Researcher: This site on a DUF86 domain-containing protein mixes acidic side chains, exposed backbone and hydrophobic patches. How does a binder cover it while repaying polar groups for the water they lose?

The target is: MYYVNREQIMQRLAAIPETVDAFEHLSREWDGTLLQGLAQERALHLAIESVTDVGSCLIDGFLMRDASSYSDIIEIIRDEGVIGSDLAEPLLLLVALRRPLVQEYYAWRRRELHPLTARLGPLLVQFRDEVERYLEREL

The starting minibinder, 67 residues long, is: MPSLLEQLHALLRYLFENFRDHPDYFAWKRAVRREYRRALLEFAARGVDTPSVRYFRRRRRRRRWSF

Predicted structure:
Amino acid sequence: MYYVNREQIMQRLAAIPETVDAFEHLSREWDGTLLQGLAQERALHLAIESVTDVGSCLIDGFLMRDASSYSDIIEIIRDEGVIGSDLAEPLLLLVALRRPLVQEYYAWRRRELHPLTARLGPLLVQFRDEVERYLEREL
Amino acid sequence: MPSLLEQLHALLRYLFENFRDHPDYFAWKRAVRREYRRALLEFAARGVDTPSVRYFRRRRRRRRWSF
């Protein structure tokens, strides 16, 4: 029995398809309304939590080095070969949004389409696929 | 009946999931992970043979960890 919690990882990854649908809809149909703005904020937050939770599960389960920040989670899994640098770069931009979304929520410009919203659908699919491939190699 | 190591893993998973918003989350997680690695080393020395202990031994040979 391993410390790697495959079930927990798969649960987080299972949320990705709905989040991808939200990003694709928001990017395609952006109307600048409050409701779409709130949906974007929640979708971005869900993406951050999904990626960092999965990254933490991998770090803990495969006994990778200790993370010092949410951004460090991305750097560690890149360094361990879970994801490539081409995926790591935009995910670092995504994780950097955690503070504005969570701690500075009152200053977020919610009526504006965020540049990452248009990119995140394919990036999250790639993240899931690379994590699943890593699990197949290492388990 | 879960083994003591399985119970330890379940406890660690619960703690790491439920304290993500703590101001010092990464610092205390690092301290907890250090003690977990020490426990795995002790289990290995006692001949405990589980996948987690075997994986820890392979990992440790390839890496240096601070204790």

Modeller: Each variant is compared with the template, the best design so far. All structures and binding effects here are computed predictions, with no laboratory measurement behind them. Residues belong to the binder unless marked as the target's.

Researcher: Arg59, in helix 3, forms a salt bridge with target Glu80 and a hydrogen bond to the backbone of target Phe62. What happens to predicted binding with Arg59 to Ile?

Modeller: It is roughly unchanged, so the template stays. Ile59 rests against target Phe62 and Leu63, and Arg62 gains a hydrogen bond to the backbone of target Glu138. These contacts may offset those lost.

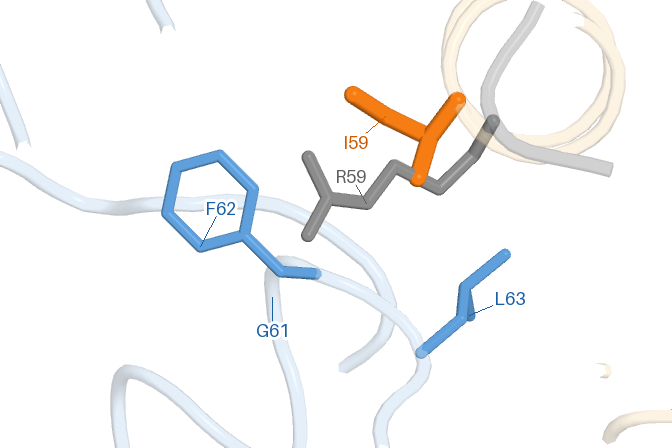
Arg59 to Ile, overlaid near target Phe62 and Leu63, with the old side chain gray, the new orange and target residues blue. Throughout, dashed lines are the polar contacts of just the one model drawn; the description keeps to bonds found in a majority of the models.

Researcher: Leu12, in helix 1, has no lasting target contact. True or false: Leu12 to Asn is predicted to favor binding.

Modeller: True, and Asn12 joins the template. It hydrogen-bonds to target Asp60, and an amide probably suits that carboxylate better than a hydrocarbon does. Phe16 also settles against the target, although Glu17 and Arg20 lose their respective salt bridges to target Arg12 and Glu49.

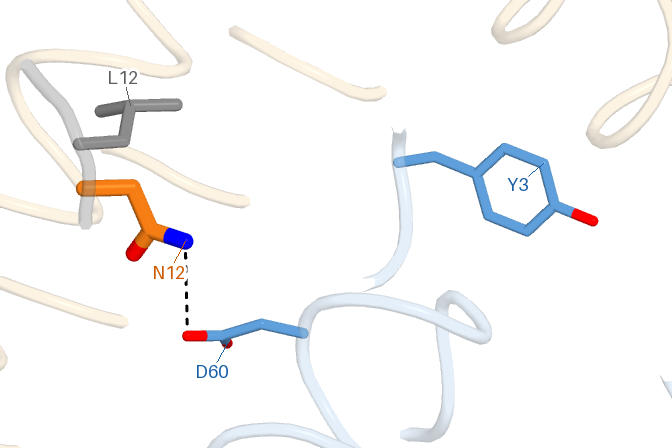
Leu12 to Asn, near target Tyr3 and Asp60.

Researcher: Phe16, in helix 1, lies against target Gln8, Asp53, Ser56 and Cys57. Does Phe16 to Leu reduce predicted binding?

Modeller: No, it holds, and the template keeps Phe16. Leucine only grazes that patch, but Arg20 regains its salt bridge to target Glu49, which may compensate.

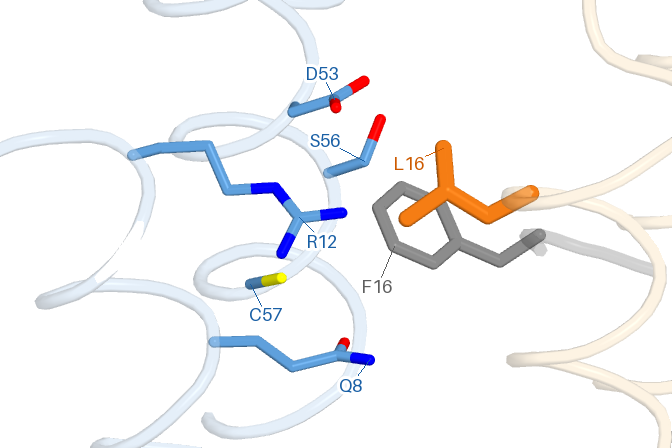
Phe16 to Leu, near target Gln8, Asp53, Ser56 and Cys57.

Researcher: Glu6, in helix 1, has no steady partner. Tyr55, in helix 3, touches target Phe62 and Leu63, hydrogen-bonding to the former's backbone. What happens with Glu6 to Arg plus Tyr55 to Leu?

Modeller: Predicted binding hardly moves, and neither is kept. Arg6 finds no partner, while Leu55 still touches target Phe62, suggesting the tyrosine's hydrogen bond is dispensable here.

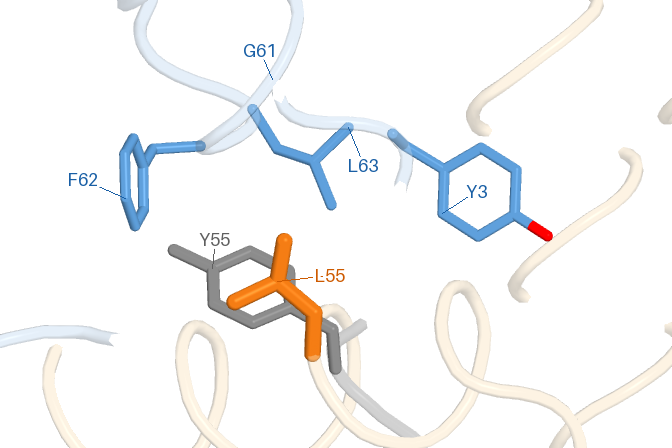
Tyr55 to Leu, near target Tyr3, Phe62 and Leu63.

Researcher: Arg20, in the loop after helix 1, pairs with target Asp53 and bonds through its backbone to target Tyr70, but sits near positive target Arg12. True or false: Arg20 to Lys should favor binding.

Modeller: True, as predicted, and Lys20 is carried forward. It keeps those bonds and adds a salt bridge to target Glu49. Its compact charged group probably fits between the acids with less repulsion from target Arg12.

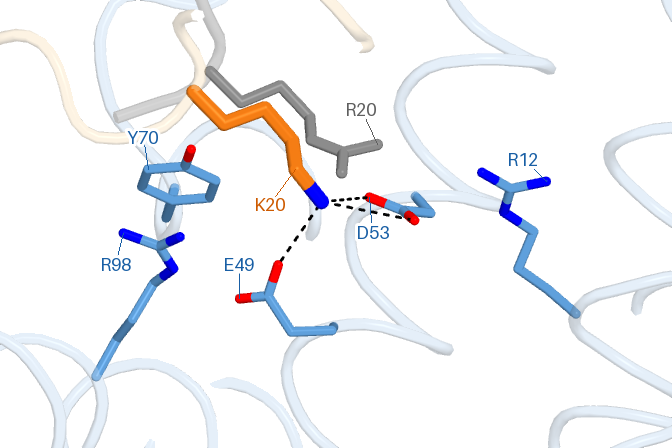
Arg20 to Lys, near target Arg12, Glu49, Asp53 and Tyr70.

Researcher: Arg62, in helix 3, forms a salt bridge with target Glu138. Does Arg62 to His reduce binding?

Modeller: No, modelled binding holds, and the template stays. His62 makes no lasting contact, so that bridge seems to contribute little.

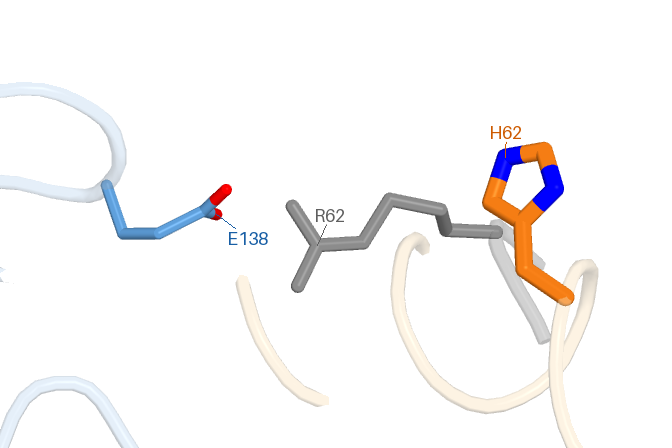
Arg62 to His, near target Glu138.

Researcher: Arg59 touches target Leu63, besides bonding to target Phe62 and Glu80. What happens if we go with Arg59 to Gln?

Modeller: Very little in the prediction, so Arg59 remains. Glutamine merely brushes target Phe62, suggesting the arginine's bonds bring little net benefit.

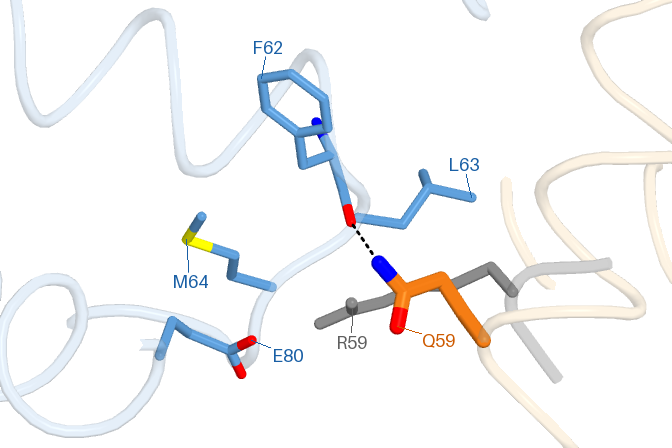
Arg59 to Gln, near target Phe62, Leu63 and Glu80.

Researcher: Phe16 rests on target Asp53, Ser56 and Cys57. Phe26, in helix 2, covers target Ala67 through Tyr70 and Ile73. True or false: Phe16 to Trp with Phe26 to Leu would favor binding.

Modeller: False; predicted binding is far weaker, and both are dropped. No reliable bound arrangement emerges. Tryptophan might crowd its patch, or leucine might underfill the other, but their effects cannot be separated.

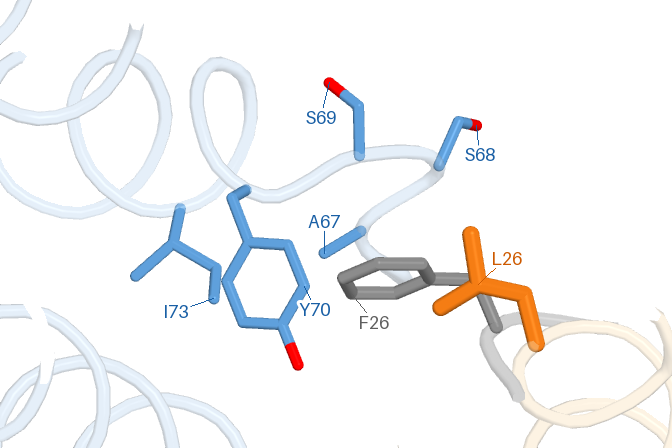
Phe26 to Leu, overlaid on the template's pose near target Ala67 through Tyr70 and Ile73.

Researcher: Glu6 now touches target Met1, Phe26 covers the same loop, and Lys29, in helix 2, pairs with target Asp60. Does combining Glu6 to Lys, Phe26 to Tyr and Lys29 to Pro reduce binding?

Modeller: Yes, predicted binding falls sharply, and the template stays. The variant cannot be placed with confidence. Proline removes a charge and tends to disrupt helices, making it a plausible but unproven culprit.

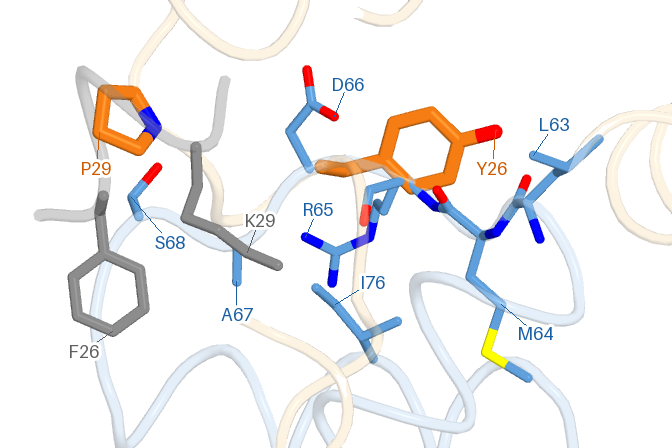
Phe26 to Tyr and Lys29 to Pro, overlaid on the template's pose near target Leu63 through Ser68.

Researcher: Arg59 still contacts target Phe62, Leu63 and Glu80. What happens with Arg59 to Met?

Modeller: Computed binding is about the same, so it is not adopted here. Methionine retains only the packing against target Leu63, while contacts elsewhere shift toward target Met1. Again, charge seems optional at this position.

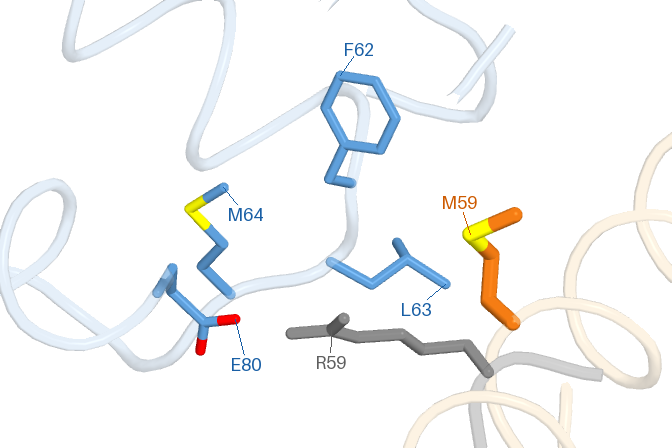
Arg59 to Met, near target Phe62, Leu63 and Glu80.

Researcher: Arg30, in helix 2, touches target Asp66, and Ser52, in helix 3, hydrogen-bonds to the backbone of target Met1. Arg59 has the same partners as before. True or false: Arg30 to Ala, Ser52 to Ile and Arg59 to Met together would favor binding.

Modeller: True in the prediction, and all three enter the template. Ala30 still touches target Asp66, and Met59 lies against target Phe62 and Leu63. Ile52 nestles against target Tyr3, and both it and Pro51 make backbone hydrogen bonds with that residue. Since Met59 alone changed little, the gain may come from this new grip, though Ile52's share is not isolated.

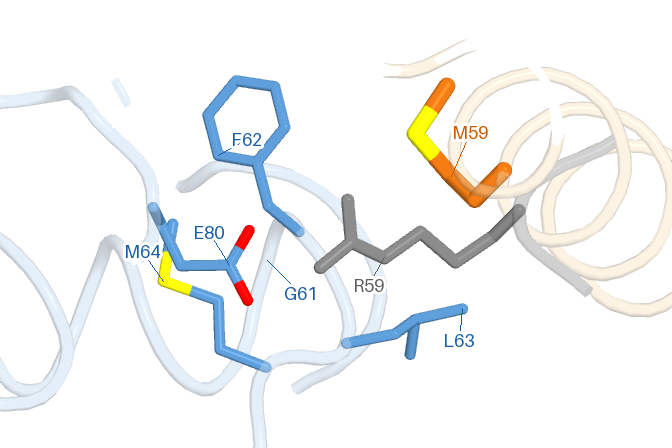
Arg59 to Met, near target Gly61 through Met64 and Glu80.

Researcher: Leu8, in helix 1, makes no persistent target contact. Does Leu8 to Ala reduce binding?

Modeller: Yes, it reduces predicted binding, so Leu8 stays. Alanine has no partner either, leaving the loss unexplained by contacts. Leucine may support the binder's own fold.

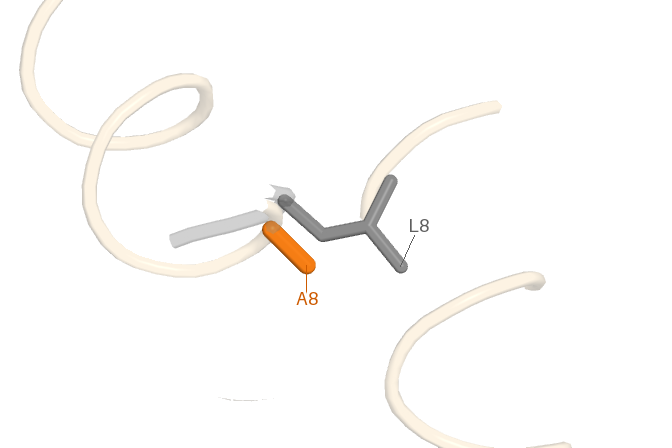
Leu8 to Ala, with no target residue close enough to draw.

Researcher: Phe16 touches target Asp53 and Ser56. Arg33, in helix 2, bridges target Asp60 and Asp66 and bonds to the backbone of target Met64. Arg62 contacts target Phe62 and Glu138. What happens with Phe16 to Asn, Arg33 to Lys and Arg62 to Asn?

Modeller: Predicted binding gets much weaker, and none is kept. Neither asparagine holds onto the target. Lys33 keeps target Asp66 and Met64 and adds target Ile59 and Leu63, but loses target Asp60. Losing that bridge or the Phe16 packing may matter most, since Arg62 was replaceable earlier.

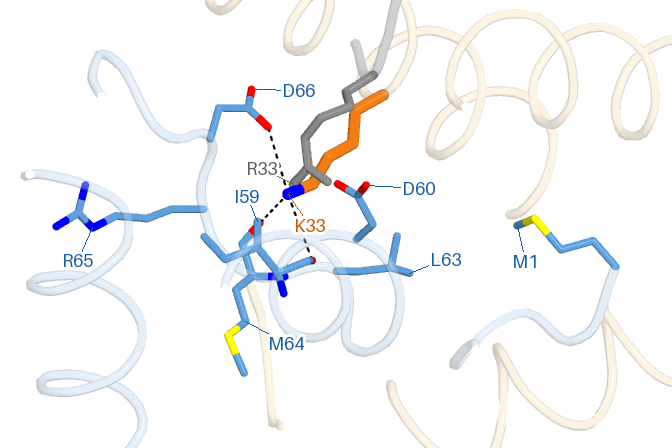
Arg33 to Lys, near target Ile59, Asp60, Met64 and Asp66.

Researcher: Lys20 bridges target Glu49 and Asp53, and Arg62 contacts target Phe62 and Glu138. Arg63, in helix 3, pairs with target Glu80 and contacts target Phe62 and Leu63. True or false: Lys20 to Val, Arg62 to His and Arg63 to Tyr would favor binding.

Modeller: False; they are predicted to disfavor it strongly, and the template stands. With no trustworthy placement, new contacts are unknown. Valine cannot form the lysine's salt bridges, a likely cause that this combination cannot establish.

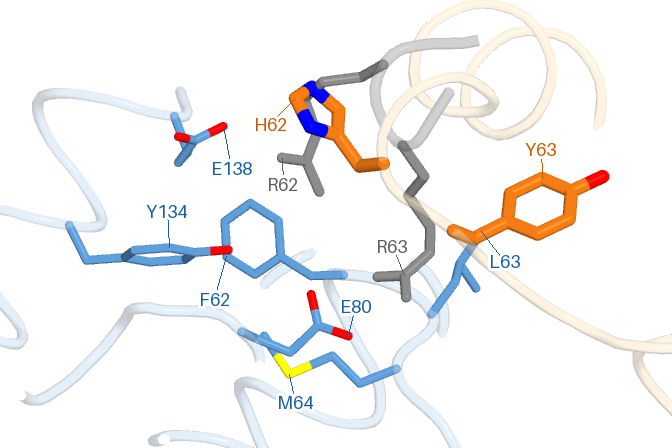
Arg63 to Tyr and Arg62 to His, overlaid on the template's pose near target Phe62, Glu80 and Glu138.

Researcher: Tyr36, in helix 2, touches target Tyr2. Tyr55 now touches target Tyr3 and bonds to the backbone of target Gly61. Does Tyr36 to Leu with Tyr55 to Leu reduce binding?

Modeller: Yes, modelled binding drops, so both tyrosines stay. Leu36 only skims target Leu63, while Leu55 meets target Phe62 and Leu63. The binder shifts, and Pro51 and Ile52 lose their backbone bonds to target Tyr3. Removing both rings may leave the start of the target chain poorly supported.

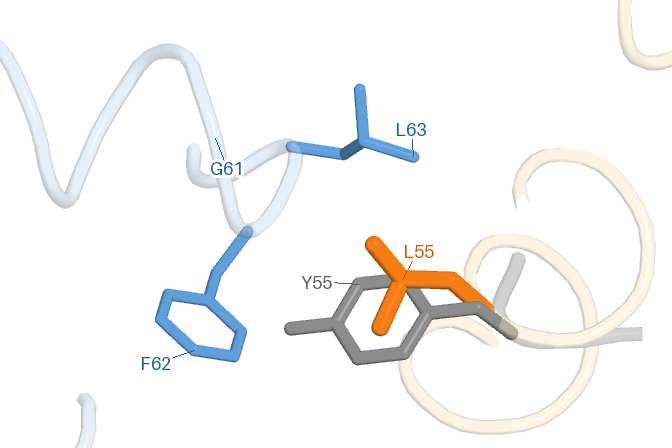
Tyr55 to Leu, with the old binder overlaid, near target Gly61, Phe62 and Leu63.

Researcher: Tyr36 touches target Tyr2, and its neighbor Arg37 pairs with target Asp66. What happens with Tyr36 to Val plus Arg37 to Lys?

Modeller: Predicted binding gets weaker, and neither is adopted. Both keep their partners, so contacts do not explain it. Valine's smaller size and poorer fit in helices might contribute.

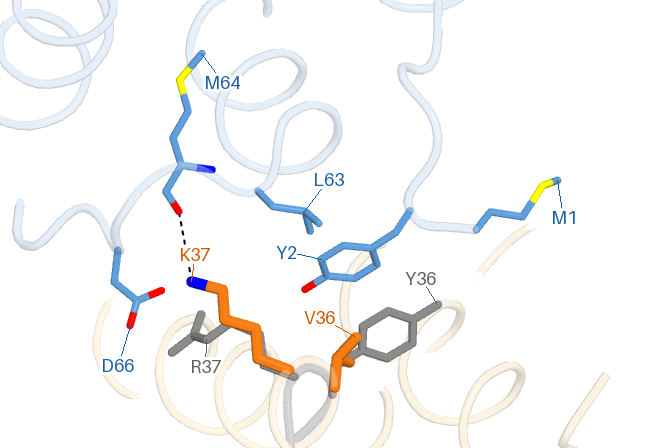
Tyr36 to Val and Arg37 to Lys, near target Tyr2, Leu63 and Asp66.

Researcher: His9, in helix 1, leans on target Met1 and hydrogen-bonds to its backbone. True or false: His9 to Ala would favor binding.

Modeller: False; predicted binding is essentially unaffected, and His9 remains. Alanine scarcely reaches target Met1, suggesting that contact matters little.

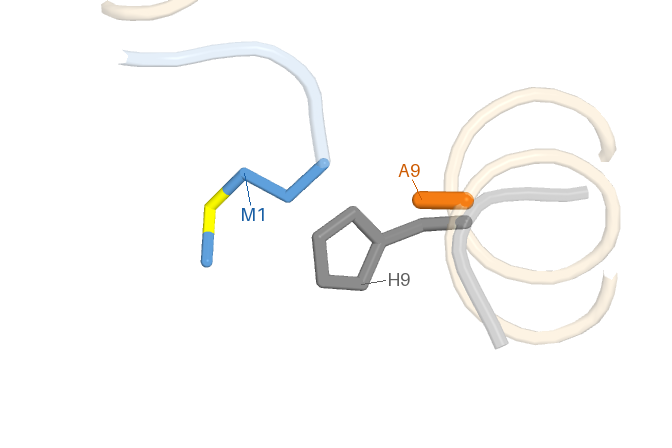
His9 to Ala, near target Met1.

Researcher: Tyr55 contacts target Tyr3 and Gly61, while Arg63 contacts target Phe62, Leu63 and Glu80. Does Tyr55 to Leu with Arg63 to Tyr reduce binding?

Modeller: No, it increases predicted binding, and both are kept. Tyr63 lies along target Met64 and Arg65, hydrogen-bonding to the latter's backbone and to target Glu80. Leu55 meets target Phe62 and joins Tyr36, Leu40 and Ile52 around target Leu63. This packing may outweigh the lost backbone bonds to target Tyr3. Each mutation also appeared in a weaker variant, so neither earns the credit alone.

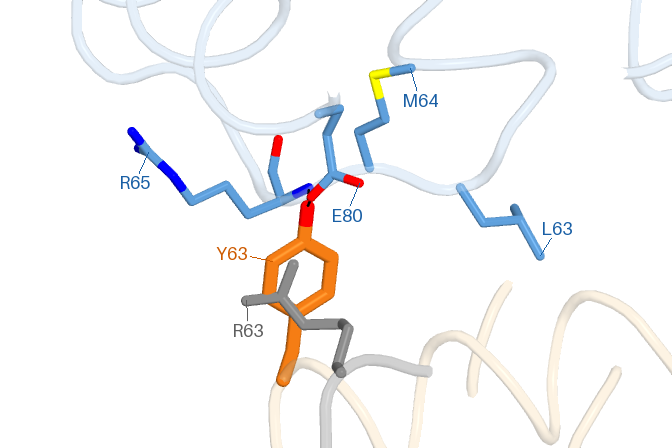
Arg63 to Tyr, with the old binder overlaid, near target Leu63, Met64, Arg65 and Glu80.

Researcher: Which design comes out best overall?

Modeller: That last variant, with a confidently modelled interface and far better predicted binding than the start.

Its sequence is: MPSLLEQLHALNRYLFENFKDHPDYFAWKAAVRREYRRALLEFAARGVDTPIVRLFRRMRRRYRWSF

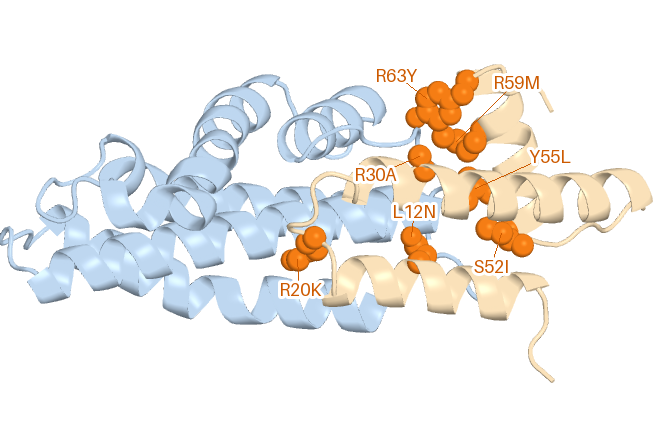
The final complex, with the target pale blue, the binder pale orange and side chains that differ from the start as orange spheres.

Researcher: What does this target want from a binder?

Modeller: The predictions favor well-placed polar partners for its central acids: an amide at position 12 for target Asp60, and lysine at 20 for target Glu49 and Asp53. Positive Lys29, Arg33 and Arg37 serve target Asp60 and Asp66, although none is varied alone.

They also favor hydrophobic cover: phenylalanine or leucine at 16, Phe26 over the target loop, and Tyr36, Leu40, Ile52, Leu55 and Met59 around target Leu63, with Tyr63 supplying both a ring and hydrogen bonds. Much of that evidence comes from combined mutations. Positions 9, 59 and 62 tolerate the single changes tried.

The predictions argue against trimming Leu8, even though it has no steady target contact. Less certainly, they warn against losing the charge at 20, replacing Phe26, shrinking Tyr36, placing tryptophan or asparagine at 16, or putting proline into helix 2.